# Fitting a Nanobody to an HxlR-Type Domain, One Change at a Time

The target is an HTH hxlR-type domain-containing protein from Alphaproteobacteria. Domains of this family are typically DNA-binding transcription regulators.

Target sequence: MKKNENNIKFHHSGETCPAFLALGLIANKWSVKILYALSHAGEKPLRFGEIQKLLGNITQRELSKHLREFERSGLVTRKAYPEVPPRVEYKLTRLGYSLKEPVDALSNWSQTYGAEVLKNRGLYEEKKS

The binder is a nanobody, a single antibody domain that grips mainly through three loops: CDR1, CDR2 and CDR3. Its residues are numbered sequentially along the chain, not by an antibody scheme.

Starting nanobody sequence: QVQLQESGGGLVQAGGSLRLSCTASGRIFSLLNMGWFRQAPGKDREFVAAINREGRTIDNAGSVKGRFTISRDNAKNTVYLQMNSLKPEDTAVYYCAAVLLGVLGLEEEYDYWGQGTQVTVSS

This is the structural model for those sequences.
């Protein structure tokens, strides 16, 4: 990407914090779940339907939207096979796979401490009422 | 849809042991976190134990006190609950549950549930 002060500053606010870019990629419940699923599938691509099942209640439209955005950002590759019906598979790129560690860290923290956070929220709401 | 089927329930005397199994369909089992819950008559469903996809476990120390061991065999798409030193208060319907991501001790976090298997512990 070619950077000059007029174009880059206007498009990116110039001093874009790398953490904000990363948060933008993963700060949606569906985005983090998709990346989590793809990163833990190993080297195996996942079919669209498999990703949808893993996420539970995501609609086809929502899943398509997120996968298209990941493809646009260079995080996944999409491969369609000429079968009847067509088989579509998704796989992380090297760049997409680099997000595994931050996603895992957030997921592990939530699995370890999430119940305590929810309990504290409940206690707070009880004291207010 | 992920389909979960429990088995191994039954009648056992206090102090005895049972091993529950839960088999899941599909090749995505190895990506899922698994949990066991139970519901005694007239009570709310409660957390028993969970195992993440990497094999780390948690249990409800207040109720089972390490008497129950959860394990998994991804090659067989199966999660197990080994229940030892059973007490009459362990009598309940035991449910297997699955989720990709969630707080594993909270039942509302799980997306898929089995039909349950009855465990009855006589005194």
């Amino acid at each position: 990407m070619k950077k000059n002060e007029n174009n880059i500053k206007f498009h990116h606010s110039g001093e874009t914090c790398p953490a904000f870019l990363a948060l933008g990629l993963i700060a949606n419940k569906w985005s983090v779940k998709i990346l989590y699923a793809l990163s833990h599938a190993g080297e195996k691509p996942l079919r669209f339907g498999e990703i949808q099942k893993l996420l539970g209640n995501i609609t086809q439209r929502e899943l398509s939207k997120h996968l298209r955005e990941f493809e646009r950002s260079g995080l996944v590759t999409r491969k369609a096979y000429p079968e009847v019906p067509p088989r579509v598979e998704y796989k992380l790129t090297r760049l997409g796979y680099s997000l595994k560690e931050p996603v895992d860290a957030l997921s592990n923290w939530s699995q370890t401490y999430g119940a305590e956070v929810l309990k504290n929220r409940g206690l707070y709401e009880e004291k207010k009422s | 849809q992920v389909q979960l089927q429990e088995s191994g329930g039954g009648l056992v005397q206090a102090g005895g042991s049972l091993r529950l199994s839960c088999t899941a369909s599909g090749r995505i089992f190895s990506l899922l976190n698994m949990g066991w819950f139970r519901q005694a008559p007239g009570k709310d469903r409660e957390f028993v134990a969970a195992i993440n996809r990497e094999g780390r476990t948690i249990d409800n120390a207040g109720s089972v006190k390490g008497r129950f061991t959860i394990s998994r065999d991804n090659a067989k798409n199966t999660v197990y609950l080994q229940m030892n030193s059973l007490k009459p208060e362990d009598t309940a319907v035991y449910y297997c549950a699955a989720v990709l991501l969630g707080v594993l001790g909270l039942e509302e976090e799980y997306d898929y549930w089995g039909q349950g298997t009855q465990v009855t512990v006589s005194s």

The structures and binding effects described here are all computed estimates, and only experiments could confirm them.

In the starting model, CDR1 lies over Glu50 and Leu54 of the target. Arg27 forms a salt bridge with Glu50 and its side chain hydrogen-bonds to the backbone of Pro45, Ile28 packs on Glu50 and Leu54, Leu31 reaches His40, Leu46 and Leu54, and Leu32 rests on Leu54. From CDR2, Arg53 meets Tyr36 and His40. In CDR3, Leu100 and Leu101 cover Lys33 and Tyr36, Val103 touches Gly114 and Ala115, Asp111 packs on Gly56, and the side chain of Tyr112 hydrogen-bonds to the backbone of Lys53.

Each variant below makes one change to the template, meaning the best design so far. A change is carried forward only if it is predicted to improve binding.

## Leucine 100 to phenylalanine

Leu100 of CDR3 packs on the target's Lys33, Tyr36, Ala37 and Leu54. What happens when an aromatic ring takes its place?

Prediction: the change is predicted to impair binding, so the template keeps leucine. The model finds no reliable placement for Phe100. The ring is bulkier than leucine, and the pocket may not have room for it.

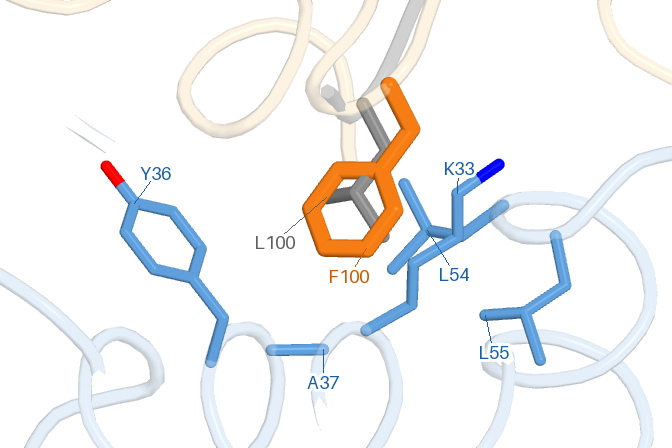
Close-up of leucine 100 to phenylalanine, with the old side chain gray, the new one orange and target residues Lys33, Tyr36, Ala37, Leu54 and Leu55 blue. Each close-up shows one of several predicted models, with close polar atoms joined by dashes; some don't hold up in repeat predictions, and the text doesn't count them.

## Leucine 100 to tryptophan

The same leucine, with the same target neighbors, now gives way to the largest natural side chain. Does the extra surface help here?

Prediction: tryptophan is predicted to impair binding, and the template is unchanged. Trp100 has no trustworthy position in the model either. Excess size is again a plausible cause.

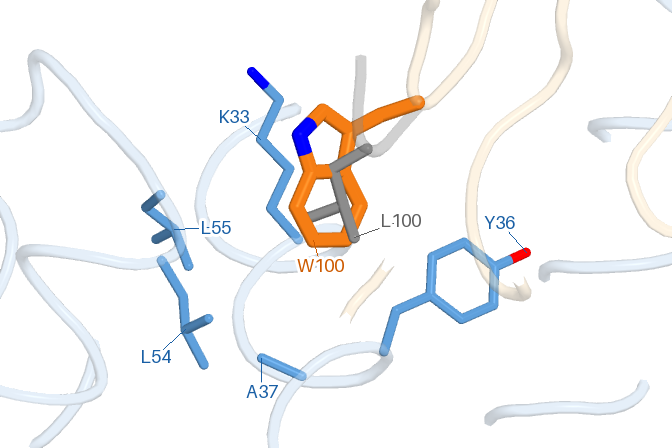
Close-up of leucine 100 to tryptophan, with target residues Lys33, Tyr36, Ala37, Leu54 and Leu55.

## Arginine 27 to histidine

Arg27 in CDR1 holds the target's Glu50 through a salt bridge and packing, and its side chain hydrogen-bonds to the backbone of Pro45. Can the smaller histidine do the same work?

Prediction: this variant is predicted to impair binding, and arginine stays. His27 keeps a hydrogen bond to Glu50, but the salt bridge and the link to Pro45 are gone. Histidine is often uncharged at neutral pH, so it is probably a weaker partner for an acidic residue.

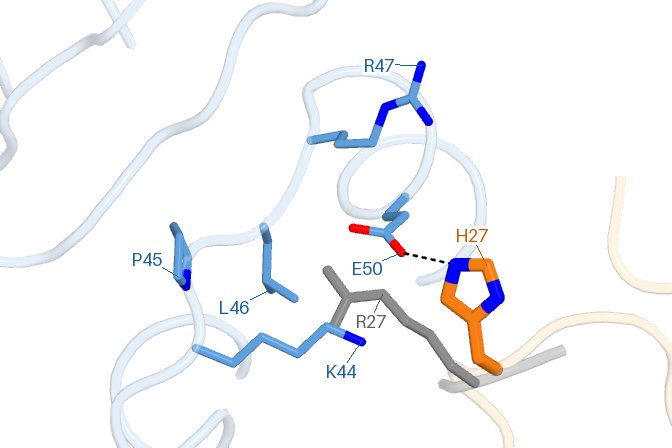
Close-up of arginine 27 to histidine, with target residues Lys44, Pro45, Leu46, Arg47 and Glu50.

## Leucine 101 to arginine

Leu101, next to Leu100 in CDR3, packs on the target's Lys33 and Tyr36. How does a long, positively charged side chain fare at this spot?

Prediction: the change is predicted to impair binding severely, and the template holds. The position of Arg101 is too uncertain to read contacts from. One likely problem is placing a positive charge near Lys33, which is also positive.

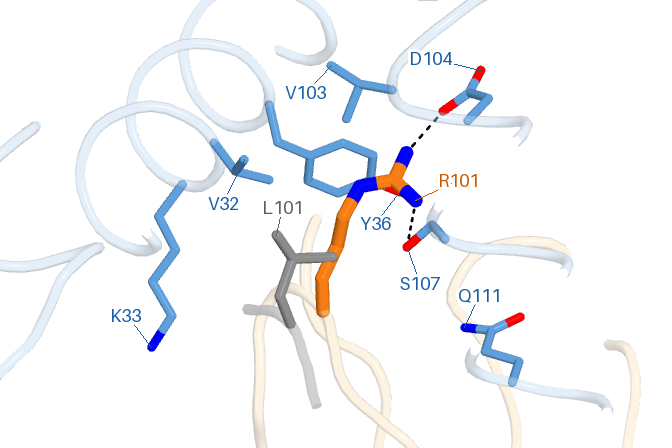
Close-up of leucine 101 to arginine, with target residues Val32, Lys33, Tyr36, Val103, Asp104, Ser107 and Gln111.

## Arginine 27 to tyrosine

Back at position 27, the template's arginine still pairs with Glu50 and reaches the backbone of Pro45. Could an aromatic side chain replace that charge with packing?

Prediction: tyrosine, too, is predicted to impair binding, so arginine remains. Tyr27 packs on Glu50 and Lys53, while Leu101 gains contact with Ser107 and Leu104 with Gln111. These gains do not appear to make up for the lost salt bridge, since tyrosine brings no positive charge to Glu50.

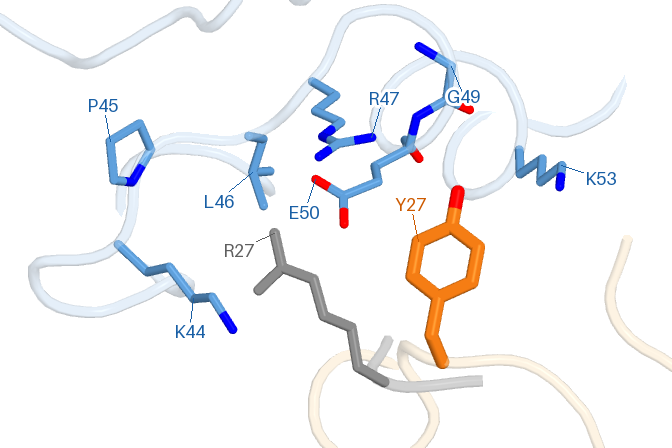
Close-up of arginine 27 to tyrosine, with target residues Lys44, Pro45, Leu46, Arg47, Gly49, Glu50 and Lys53.

## Isoleucine 28 to proline

Ile28 in CDR1 packs on the target's Glu50 and Leu54. What if this greasy residue becomes proline, which is smaller and more rigid?

Prediction: proline is predicted to impair binding by a wide margin, and isoleucine stays in the template. The model cannot place Pro28 with confidence. Its smaller side chain probably covers less of the target, and its rigidity may also disturb the loop.

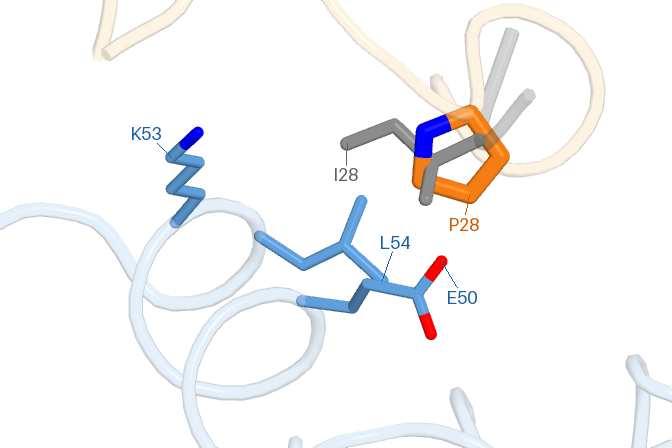
Close-up of isoleucine 28 to proline, with target residues Glu50, Lys53 and Leu54.

## Glutamate 109 to serine

Glu109 belongs to CDR3 but makes no steady contact with the target. Does it matter if its negative charge is swapped for a small polar group?

Prediction: binding is predicted to stay about the same, and the change is not carried forward. Ser109 makes no steady contact either. With no partner on the target, there is likely little to gain or lose.

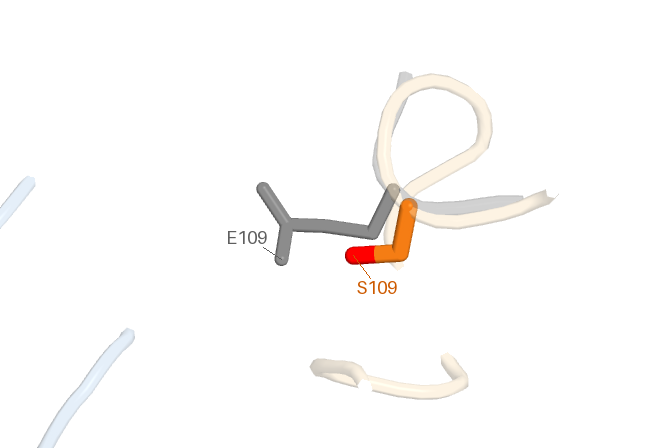
Close-up of glutamate 109 to serine, where no target residue is close enough to be drawn.

## Leucine 100 to alanine

Leu100 still sits against Lys33, Tyr36, Ala37 and Leu54. If larger groups have been tried there, what about cutting the side chain down to a single methyl?

Prediction: alanine is predicted to impair binding greatly, and the template keeps leucine. Ala100 lacks a dependable pose. It is probably too small to fill the space that leucine occupies.

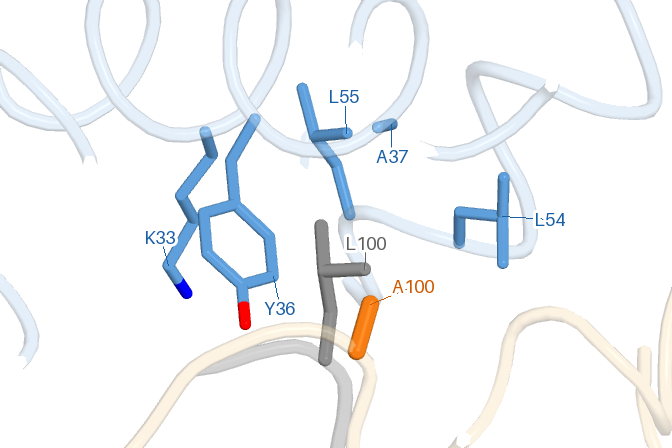
Close-up of leucine 100 to alanine, with target residues Lys33, Tyr36, Ala37, Leu54 and Leu55.

## Leucine 100 to isoleucine

Isoleucine has the same atoms as leucine, branched at a different point. Is that close enough for the surface formed by Lys33, Tyr36, Ala37 and Leu54?

Prediction: the variant is predicted to impair binding, and leucine is retained. The modelled position of Ile100 is unreliable, so contacts cannot settle the matter. Size and greasiness are matched, which leaves side-chain shape as the likely difference.

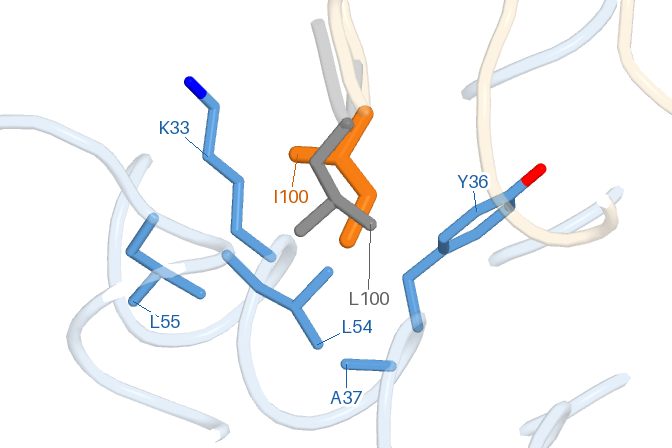
Close-up of leucine 100 to isoleucine, with target residues Lys33, Tyr36, Ala37, Leu54 and Leu55.

## Valine 103 to isoleucine

Val103 of CDR3 packs on the target's Gly114 and Ala115. What does one more carbon do at this position?

Prediction: the change is predicted to improve binding, so Ile103 enters the template. Curiously, the model shows Ile103 packing on Gly114 but no longer on Ala115, so the listed contacts do not explain the gain. A slightly larger greasy side chain may simply suit this area better.

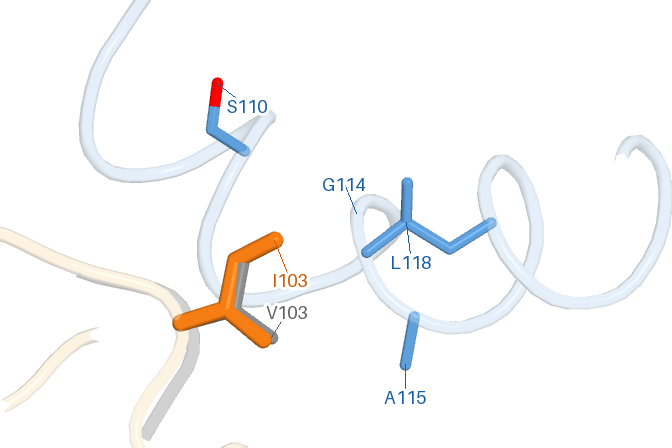
Close-up of valine 103 to isoleucine, with target residues Ser110, Gly114, Ala115 and Leu118.

## Leucine 101 to tyrosine

With Ile103 in place, attention returns to Leu101, which packs on Lys33 and Tyr36. Would an aromatic ring carrying a hydroxyl group serve there?

Prediction: tyrosine is predicted to impair binding strongly, and the template stays as it is. No firm pose emerges for Tyr101. The polar hydroxyl may be poorly suited to a place held by a purely greasy side chain.

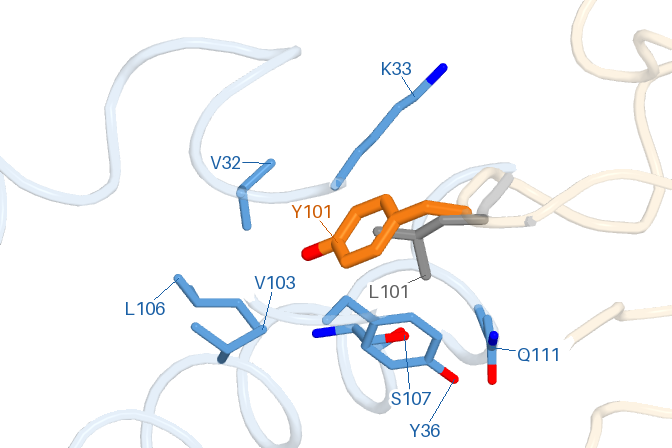
Close-up of leucine 101 to tyrosine, with target residues Val32, Lys33, Tyr36, Val103, Leu106, Ser107 and Gln111.

## Leucine 101 to glutamine

Glutamine is not far from leucine in size, but it ends in a polar amide. Can it stand in for Leu101 against Lys33 and Tyr36?

Prediction: this variant, too, is predicted to impair binding by a large amount, and leucine is kept. The placement of Gln101 is unclear. As the sizes are similar, the loss of greasy character is the likelier cause.

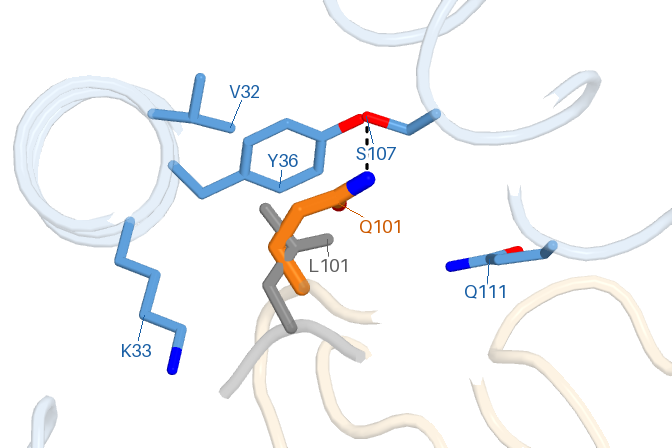
Close-up of leucine 101 to glutamine, with target residues Val32, Lys33, Tyr36, Ser107 and Gln111.

## Leucine 32 to phenylalanine

Leu32 in CDR1 packs on the target's Leu54. How does an aromatic ring do against the same partner?

Prediction: phenylalanine is predicted to improve binding, and Phe32 joins Ile103 in the template. It still packs on Leu54. Elsewhere, the binder's Val2 now packs on Lys53, and the backbone of Arg27 hydrogen-bonds to Lys44. The larger greasy surface of phenylalanine may account for part of the gain.

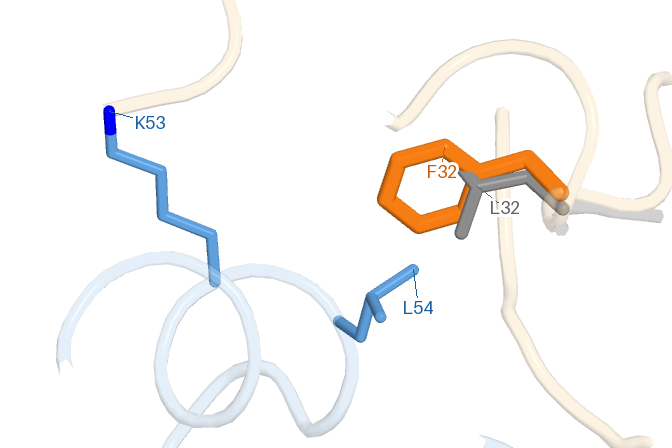
Close-up of leucine 32 to phenylalanine, with target residues Lys53 and Leu54.

## Leucine 101 to tryptophan

In the current template, Leu101 packs on the target's Tyr36 and Ser107. What follows from replacing it with tryptophan, which is much larger but still mostly greasy?

Prediction: binding is predicted to be about the same, so leucine stays. Trp101 spreads over Val32, Lys33, Tyr36, Val103, Leu106 and Ser107 of the target, but Arg27 loses its contacts with Lys44. The local gain may be offset by that loss.

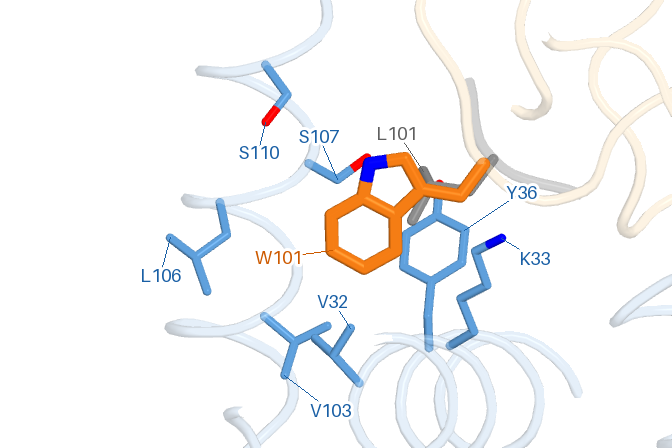
Close-up of leucine 101 to tryptophan, with target residues Val32, Lys33, Tyr36, Val103, Leu106, Ser107 and Ser110.

## Glycine 102 to glutamate

Gly102 in CDR3 has no side chain and only a marginal contact with the target's Gln111. What does a long, negatively charged group do there?

Prediction: glutamate is predicted to impair binding severely, and glycine remains. Glu102 itself is no closer to Gln111. Leu104 gains packing on Gly114 and Asp111 gains a salt bridge with Lys33, while Ile103 loses Gly114 and the backbone of Arg27 loses its hydrogen bond to Lys44. The added bulk and charge probably upset how the loop sits, though these mixed contacts do not prove it.

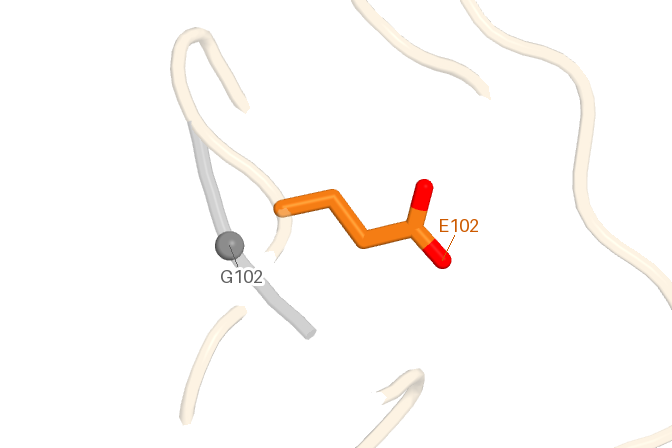
Close-up of glycine 102 to glutamate, where no target residue is close enough to be drawn.

## Aspartate 111 to glutamate

Asp111, near the end of CDR3, packs on the target's Gly56. Glutamate has the same charge and one more carbon. Is the difference noticeable?

Prediction: the change is predicted to impair binding, and aspartate is kept. Glu111 has only fleeting contact with Leu55, Gly56 and Asn57, and the hydrogen bond from the backbone of Arg27 to Lys44 disappears. Because the charge is unchanged, the extra length is the likely cause.

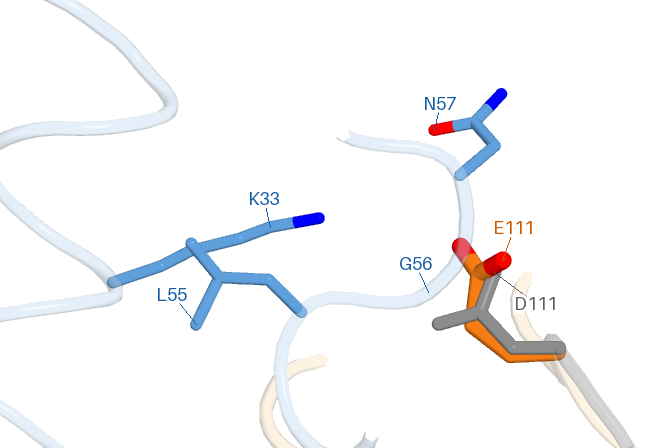
Close-up of aspartate 111 to glutamate, with target residues Lys33, Leu55, Gly56 and Asn57.

## Arginine 53 to histidine

Arg53 in CDR2 packs on the target's Tyr36 and His40 and hydrogen-bonds to His40. What changes when a compact aromatic ring replaces the long, charged side chain?

Prediction: histidine is predicted to improve binding, and His53 enters the template. It packs on both Tyr36 and His40 and hydrogen-bonds to both. Leu31 also gains contact with Ala41, although the backbone of Arg27 loses its hydrogen bond to Lys44. Histidine's mix of aromatic and polar character probably suits these two neighbors.

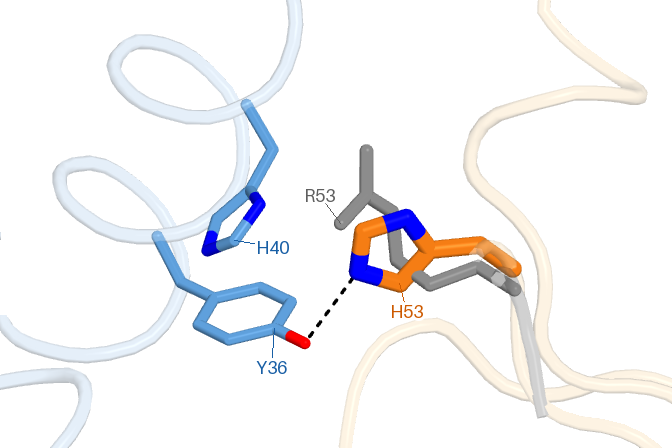
Close-up of arginine 53 to histidine, with target residues Tyr36 and His40.

## The final design

The best design carries valine 103 to isoleucine, leucine 32 to phenylalanine and arginine 53 to histidine. Together they are predicted to improve binding greatly over the start, and the modelled interface is confident.

Final nanobody sequence: QVQLQESGGGLVQAGGSLRLSCTASGRIFSLFNMGWFRQAPGKDREFVAAINHEGRTIDNAGSVKGRFTISRDNAKNTVYLQMNSLKPEDTAVYYCAAVLLGILGLEEEYDYWGQGTQVTVSS

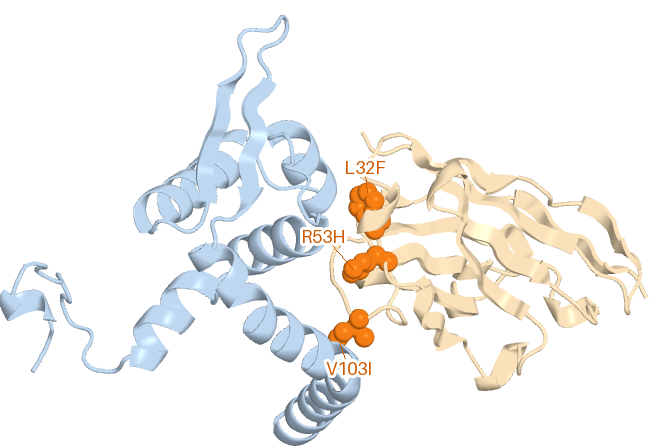
The whole final complex, with the target pale blue, the binder pale orange and the side chains that differ from the start shown as orange spheres.

## What this target wants from a binder

The predictions favor a greasy core with polar contacts around it. At position 100, leucine packs on Lys33, Tyr36, Ala37 and Leu54, and every replacement tried, whether larger, smaller or differently branched, is predicted to be worse. Position 101 also favors a greasy side chain: arginine, glutamine and tyrosine are all predicted to be far worse, while tryptophan roughly matches leucine. Tryptophan was tried in a later template, however, so the comparison is not exact.

In CDR1, position 27 calls for arginine, whose positive charge meets Glu50; neither histidine nor tyrosine replaces it. Isoleucine suits position 28, where proline is best avoided. Phenylalanine is favored at position 32 against Leu54, though contacts gained elsewhere may share the credit. In CDR2, histidine at position 53 serves Tyr36 and His40 better than arginine does.

Further along CDR3, isoleucine is favored over valine at position 103, for reasons the contacts leave open. Position 102 is best left as glycine, at least in preference to glutamate; in the final model its backbone hydrogen-bonds to Gln111. Aspartate fits beside Gly56 at position 111, where the longer glutamate does not. Position 109 makes no steady contact, and serine there changes little.

The broader lesson is to match size and polarity to each spot: extra bulk is predicted to help at positions 32 and 103, yet to hurt at positions 100 and 111.